The nanobody covered a surface of bacterial large ribosomal subunit protein uL23 made up of an extended stretch with exposed backbone, a neighbouring hydrophobic patch on the helices, and the C-terminal tail. All structures and effects on binding described here were computed, and none was measured in an experiment.

Target sequence: MSGFSQERLMQVLLAPQISEKATYVADKNEQVVFKVASTATKPEVKAAVELLFKVEVKSVQIANVKGKVKRFGKMTGRRKDWKKAFVCLKPGQEINFAAGE

Starting nanobody: EVQLVESGGGVVQPGGSLRLSCAASGFTISKSLMYWYRQAAGIERELIASINDRGAIYYVDSVKGRFTISRDNSENTMYLQMNSLRAEDTGLYYCARLVVIPSSDDGGFGLLKLYWGQGTLVTVSS

In silico complex, binder last:
């Protein structure tokens, strides 16, 4: 069941969503959102979060997100579509990200 | 300025022991996600052990029972005690710290980044 290679799992999680905790709706659940590899599956995301952060994951939901329209001077372009994962941790679990410079 | 300095590598016979140190400056080890990686010649770096800010520990199966990760908060230093060393343990050992760097282009998403030390060489040979 935990047969995913370490190399694969280290490539699954790309970026956490950084949000202020002053306002929140998750009074029932601890939830962390990640940008993930476009080929990522729910089991891979769960395993990667548990491997990298050594926490227990309750559930994972994945959404495809359309890329934003962005201006380049007088022209507009569109960023690549991407995948995000909503990771719910078991009660009492949390992930604390250290800020880089 | 953030720095990670590994030390304690050397040449040891099979079955021997070494203790690696990762001295940190510019951040607090006990509040960080910290990792040990190793790299044998011609192979990509391999995660072998980790300790999170709450003290939860991971080991890859190949070192479980032989290696012990720990930290000393008063010295801001992480350690890797390596026992029962084998020839396949030969390689360059790195400590690493996981951080999140803000990105202006991603609507509140950061970028996961590992800061690496320069590594300390471990050679297990008869």
């Amino acid at each position: 069941m935990s047969g995913f290679s370490q190399e694969r799992l280290m490539q699954v999680l790309l970026a956490p969503q950084i949000s202020e905790k002053a306002t929140y709706v998750a009074d029932k659940n601890e939830q962390v959102v990640f940008k993930v590899a476009s080929t990522a599956t729910k089991p891979e995301v769960k395993a990667a979060v548990e491997l990298l952060f050594k926490v227990e994951v309750k559930s994972v939901q994945i959404a495809n997100v359309k890329g934003k329209v962005k201006r380049f001077g007088k022209m507009t372009g569109r960023r690549k579509d991407w995948k995000k994962a909503f990771v719910c941790l078991k009660p009492g679990q949390e992930i604390n990200f250290a800020a880089g410079e | 300025e953030v720095q990670l300095v590994e030390s304690g590598g050397g040449v040891v016979q099979p079955g021997g022991s070494l203790r690696l140190s990762c001295a940190a400056s510019g951040f607090t080890i006990s509040k960080s996600l910290m990792y040990w990686y190793r790299q044998a010649a011609g192979i990509e770096r391999e995660l072998i052990a980790s300790i999170n800010d709450r003290g939860a520990i991971y080991y890859v199966d190949s070192v479980k029972g032989r290696f012990t990760i720990s930290r000393d908060n008063s010295e801001n230093t992480m350690y890797l005690q390596m026992n029962s060393l084998r020839a396949e343990d030969t390689g360059l050992y790195y400590c690493a710290r996981l951080v999140v760097i803000p990105s202006s282009d991603d609507g509140g998403f950061g970028l996961l980044k590992l800061y690496w030390g320069q590594g300390t060489l471990v050679t297990v040979s008869s």

Numbering ran sequentially along each chain, with no antibody scheme. In the starting model, CDR3 residues G108 and G110 made backbone hydrogen bonds with target I18 and P16, with binder F109 and L112 packed alongside. Binder V100 paired with the backbone of the tail, while CDR1, CDR2 and the framework gathered around target L51 to K54. Each round began from the parent sequence, the best design up to that point.

Round 1 combined N52V, F109M and L112F, and predicted binding was weaker. In the parent, N52 had hydrogen-bonded to the backbone of target F53 and K54, which a valine side chain cannot do. F109 had nestled among target A15 to Q17, V33 to K35 and W82, and L112 had rested on target L13, P16 and F97. The variant could not be placed reliably, so its contacts were unknown.

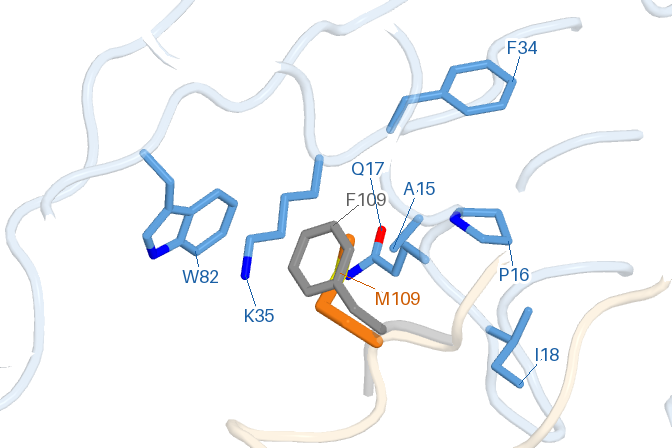
F109M near target A15, P16, F34 and W82, with the old side chain gray, the new one orange and target residues blue. Each close-up shows one of several predicted models, with close polar atoms joined by dashes; a bond that most other predictions lack is treated as absent in the text.

Round 2, with I57W, D106W and F109L, gave a far poorer predicted binder. I57 had only grazed target K54, but D106 had formed a salt bridge with target K35. Losing that charge and the F109 ring could both have mattered, though no dependable model of the complex emerged to show it.

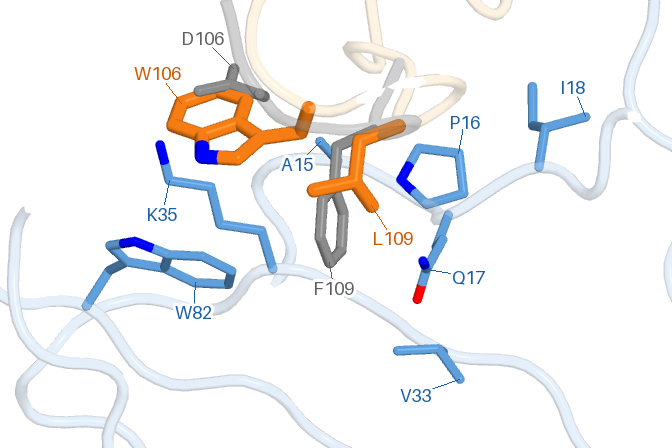
F109L and D106W with target Q17, V33, K35 and W82.

In round 3, G108M and L112M were together predicted to be harmful. M108 kept the backbone bond to target I18 and added packing against Q17. M112 still lay on target L13 and P16 but no longer on F97, so the flexible methionine may have filled this hydrophobic site less well than leucine.

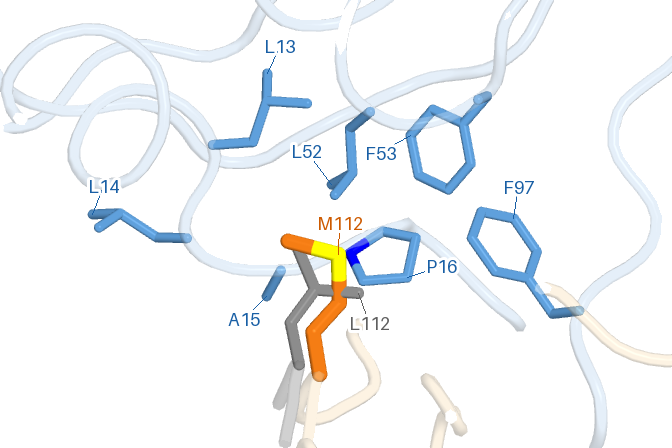
L112M among target L13, P16 and F97.

Round 4 tried S104F, which left predicted binding about the same. This CDR3 serine had no lasting contact, and the phenylalanine reached target I18 without evident benefit. The swap was not kept.

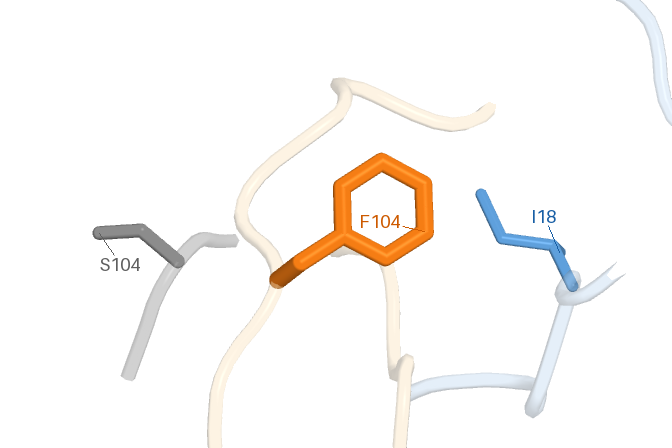
S104F beside target I18.

Round 5 introduced L114W, and predicted binding was stronger. The leucine, late in CDR3, had made no stable contact, whereas tryptophan packed against M10 and L52 on the target helices. The larger ring probably reached hydrophobic surface that leucine could not. Framework Y37 also met target M10, and E44 hydrogen-bonded to target S5 and no longer sat near the like charge of E7. Binder Y35 lost its packing on target L52, and binder N52 its bond to target F53. L114W entered the parent sequence.

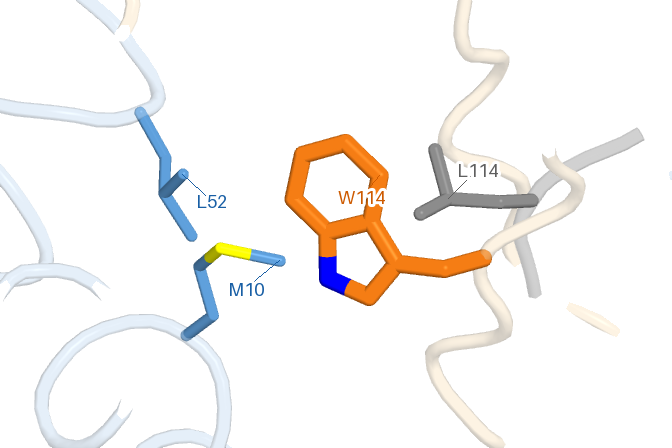
L114W with target M10 and L52.

L112Y, in round 6, was predicted to be harmful. In the new parent, L112 packed against target L13, L14 and P16 and shared a backbone hydrogen bond with L14. Tyrosine added target A15 but lost that bond, and the recent contacts of binder Y37 and E44 with target M10 and S5 disappeared. The longer, polar-tipped ring may have shifted how the nanobody sat.

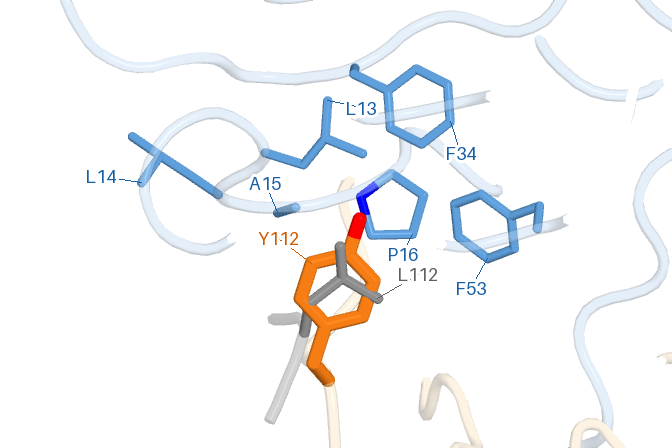
L112Y against target L13, L14, A15 and P16.

Round 7 brought R54H, F109L and L112R, and predicted binding was much weaker. R54 in CDR2 had formed a salt bridge with target E94, which a shorter, mostly neutral histidine would struggle to keep. The other swaps removed an aromatic ring and put a charge at a hydrophobic site. Any of these could have contributed, as the variant's position on the target was uncertain.

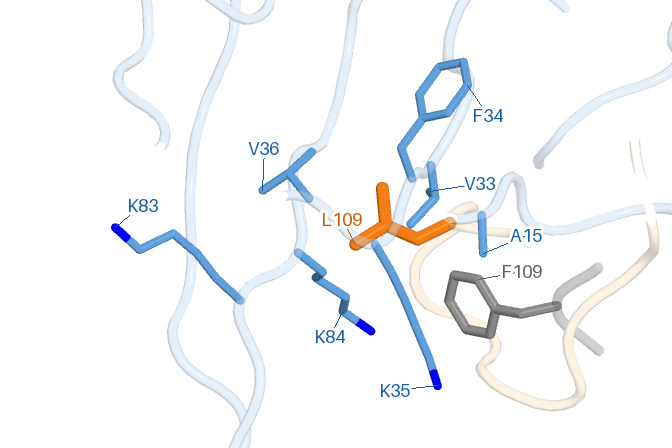
F109L laid onto the earlier design's pose, near target A15, V33, F34 and K35.

With G108Y, F109L and G110I, round 8 produced a much poorer predicted binder. The glycines flanking F109 had made the backbone bonds to target I18 and P16. Glycine permits close approach and unusual backbone angles, so bulky replacements may have distorted the loop, but there was no trustworthy structure to check this against.

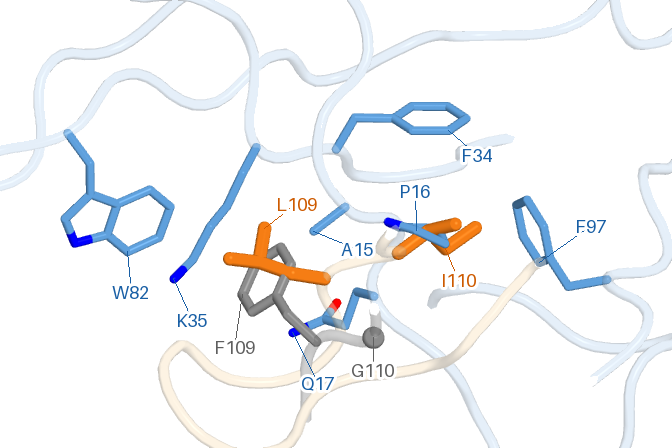
F109L and G110I laid onto the earlier design's pose, near target P16, Q17, F34 and W82.

Round 9 tested D53N, which was predicted to be helpful. The CDR2 aspartate had only brushed target N96, and the asparagine lay just as lightly against N96, F97 and A98. Binder Y35 regained its packing on target L52, while E44 lost a bond to the backbone of target E7. These small shifts did not clearly explain the gain. The swap was carried forward.

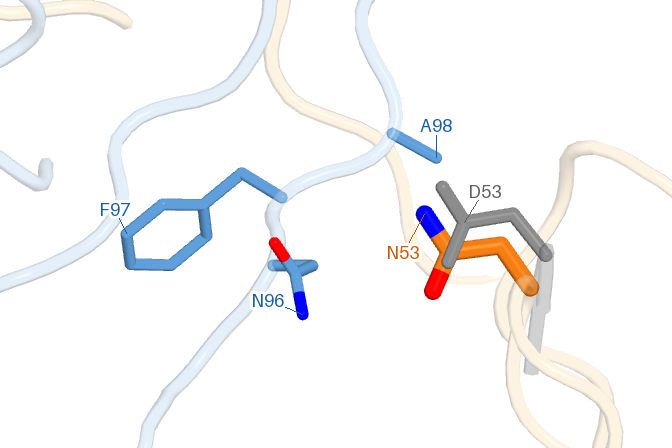
D53N next to target N96, F97 and A98.

Round 10 paired D105L with L112F, and predicted binding weakened. D105 had been in marginal contact with target R79, and leucine found no regular partner. F112 kept the parent leucine's packing and backbone bond and also reached target A15, F34, F53 and F97. The wider contact did not account for the result, and the effects of the two swaps could not be separated.

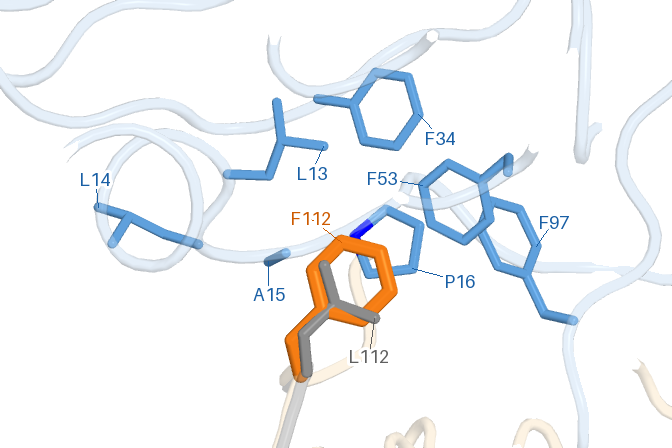
L112F among target L14, P16, F34, F53 and F97.

In round 11, L112W alone was predicted to be very harmful. Leucine's fit against target L13, L14 and P16 gave way to a complex that could not be modelled with confidence. Tryptophan was probably too large for the site.

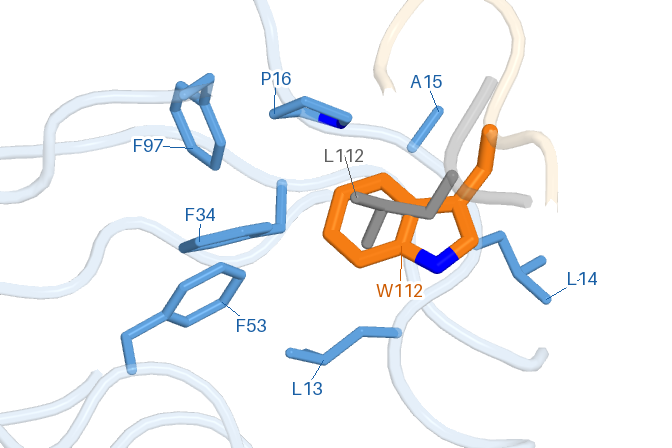
L112W with target L13, L14, P16 and F53.

N53W and F109M made round 12 a far poorer predicted binder. W53 packed against target N96, but M109 held only target A15 and Q17, giving up the ring's contacts with P16, V33, F34 and K35. Binder L98 also came away from target F53. The thinner packing at position 109 was a plausible cause, although neither swap was tested alone.

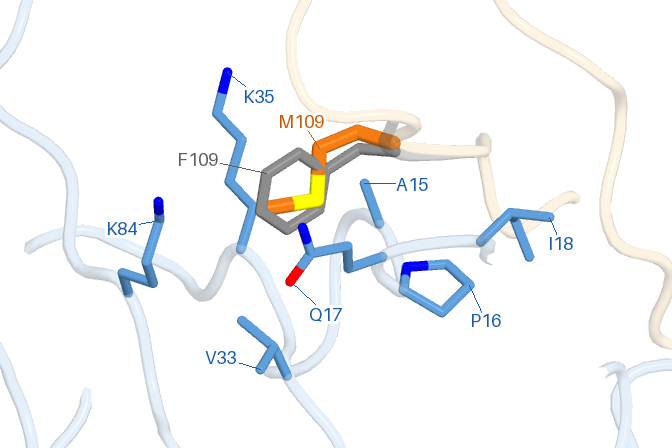
F109M near target A15, Q17, V33 and K35.

Round 13 returned to S104F, and it was predicted to be harmless but of no help. In this parent, neither serine nor phenylalanine engaged the target consistently, and serine stayed.

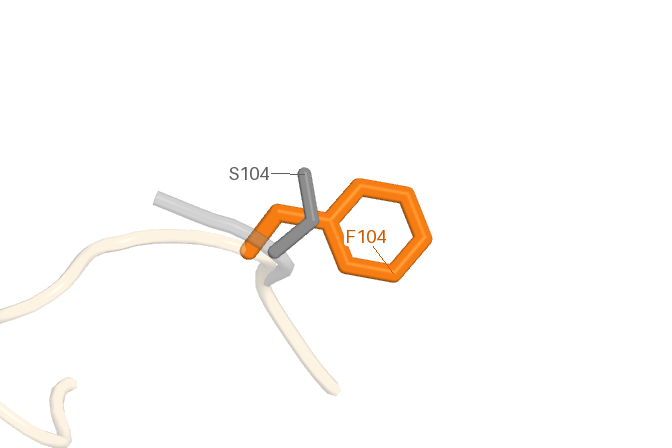
S104F, with no target residue close enough to be drawn.

Round 14 combined N53S and L111P, giving a better predicted binder. S53 skimmed only target N96, and P111, like the leucine before it, hardly met target L14 and A15. Binder E44 recovered its bond to the backbone of target E7. Direct contacts explained little. Proline may have steadied CDR3 between F109 and L112, but its effect was not isolated. Both swaps joined the parent sequence.

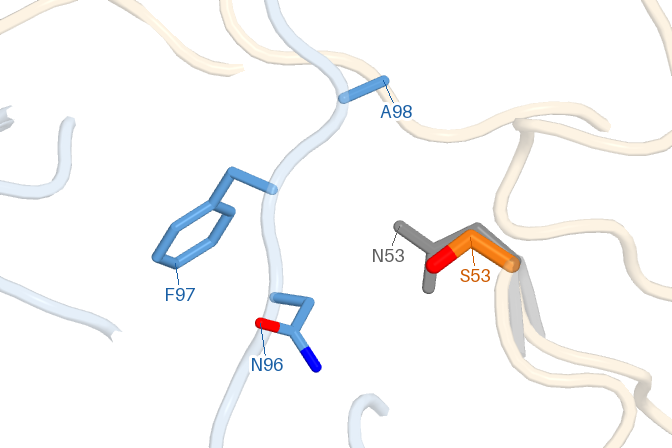
N53S beside target N96, F97 and A98.

After L112I in round 15, predicted binding was far weaker. Isoleucine retained the packing on target L13, L14 and P16 and the backbone bond to L14, while framework R45 lost a backbone hydrogen bond to target E7. The contacts hardly explained so large a drop. Branching next to the backbone may have fitted poorly where the two chains paired.

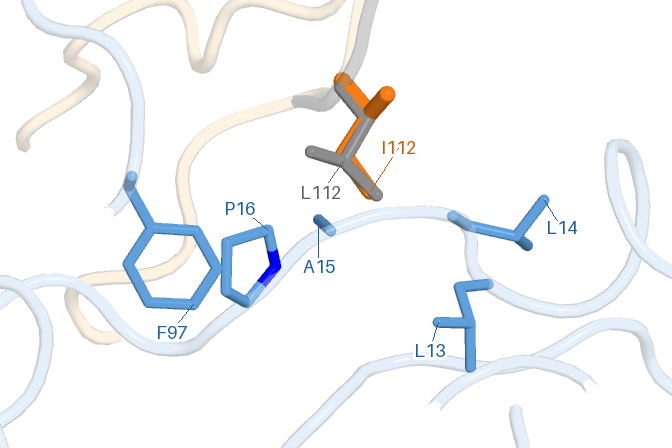
L112I against target L13, L14 and P16.

Round 16, with S53N and I101L, made no appreciable difference to predicted binding. N53 again skirted target N96, F97 and A98, neither residue at binder position 101 held a contact, and E44 lost its packing on target S5. The parent sequence stood.

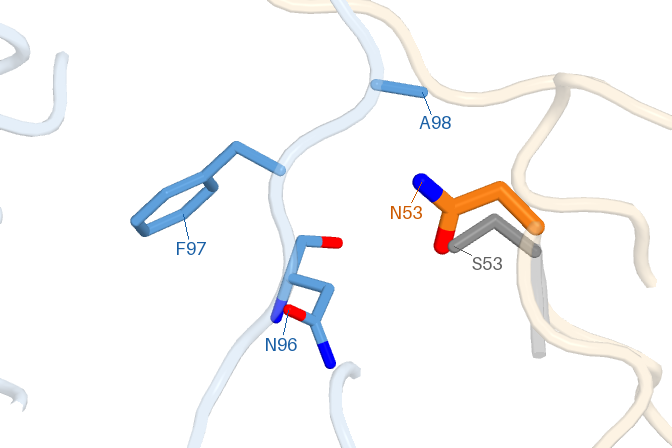
S53N near target N96, F97 and A98.

Round 17 tried F109T, which was predicted to be harmful. Threonine hydrogen-bonded to the backbone of target P16 and packed against P16 and Q17, but gave up A15, V33, F34, K35 and W82. The backbone bonds from binder G108 and G110 were lost too, suggesting that the ring had helped hold its neighbours in place.

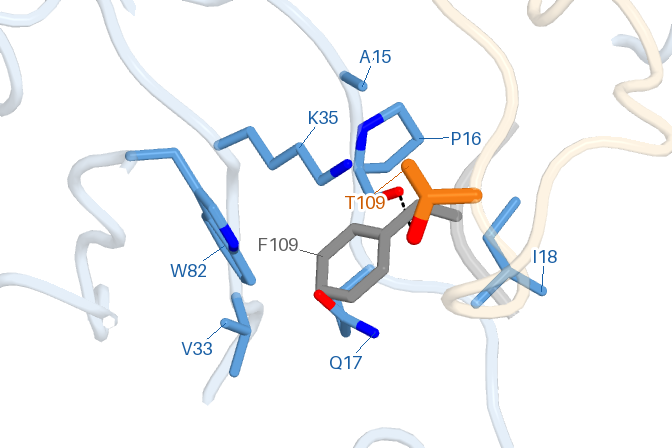
F109T with target P16, Q17, V33 and W82.

Round 18 brought together L33N, S53N and S104F, and predicted binding strengthened. In CDR1, position 33 traded packing on target F53 for a hydrogen bond to the backbone of target N96. N53 stayed loosely beside the tail. F104 now lay against target I18, K21 and Y24, where serine had held nothing, and binder D106 gained a salt bridge with target K68. S104F alone had been neutral in earlier parents, so its value may have depended on its surroundings, and no single swap could be credited. All three were kept.

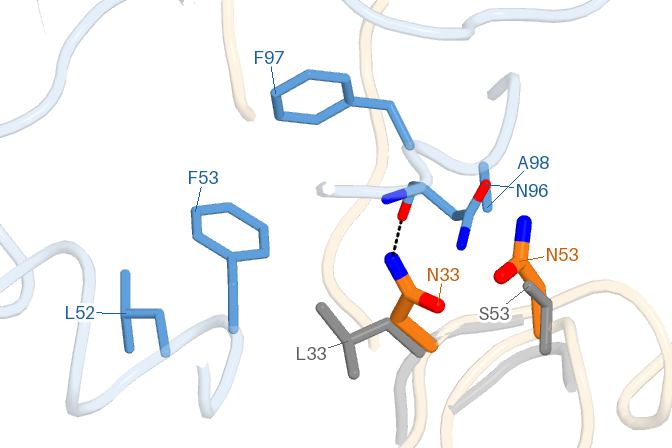
L33N and S53N with target F53, N96, F97 and A98.

In round 19, G108P with L112F was predicted to be strongly harmful. P108 kept the backbone bond to target I18 and packed against Q17, and F112 again spread to target A15, F34, F53 and F97. Binder D106 gained a salt bridge with target K35, but F104 left target I18 and Y24, and P102 left target G100. Accommodating the proline, the ring or both may have pulled the rest of CDR3 out of position.

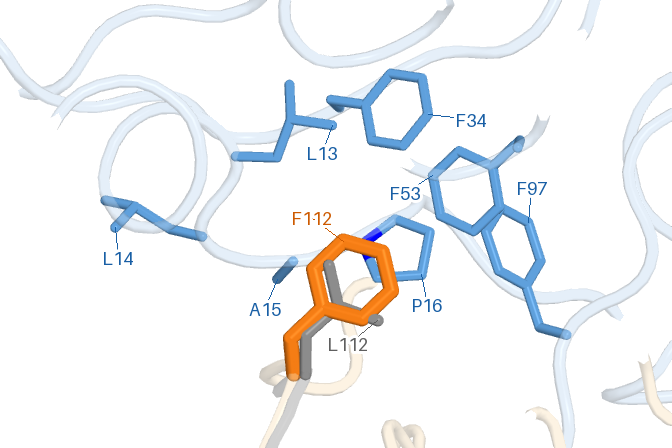
L112F surrounded by target A15, F34, F53 and F97.

The best design was that of round 18, a far better predicted binder than the start, from which it differed by L33N, D53N, S104F, L111P and L114W. Its interface was modelled with confidence.

Final nanobody: EVQLVESGGGVVQPGGSLRLSCAASGFTISKSNMYWYRQAAGIERELIASINNRGAIYYVDSVKGRFTISRDNSENTMYLQMNSLRAEDTGLYYCARLVVIPSFDDGGFGPLKWYWGQGTLVTVSS

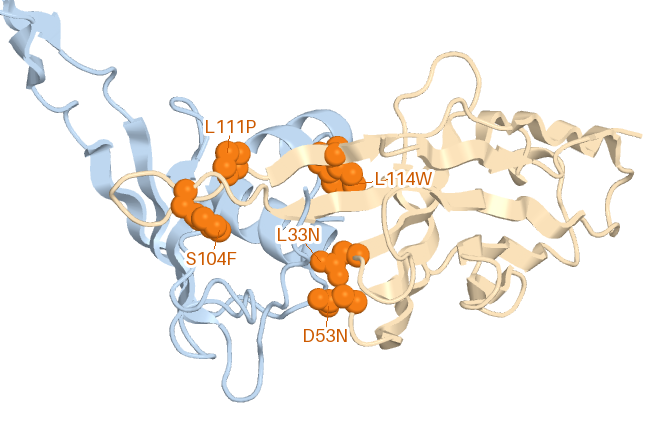
The whole final complex, with the target pale blue, the binder pale orange and side chains that differ from the start as orange spheres.

Against this target, the predictions favored a CDR3 that paired backbone to backbone, through G108, G110 and L112 with target I18, P16 and L14, and through V100 with target A98 and G100. They favored phenylalanine at binder position 109 against the target strands, leucine specifically at 112, and tryptophan at 114 to reach target M10 and L52. Beside the target's tail, a small neutral polar residue, asparagine or serine, suited position 53. Asparagine at 33, phenylalanine at 104 and proline at 111 were favored only as parts of combinations. The changes to avoid were aromatic or beta-branched residues at 112, even when contacts looked as good or better, and smaller or more flexible residues at 109. Replacing G108 or G110 also accompanied weaker predicted binding, though always alongside other swaps.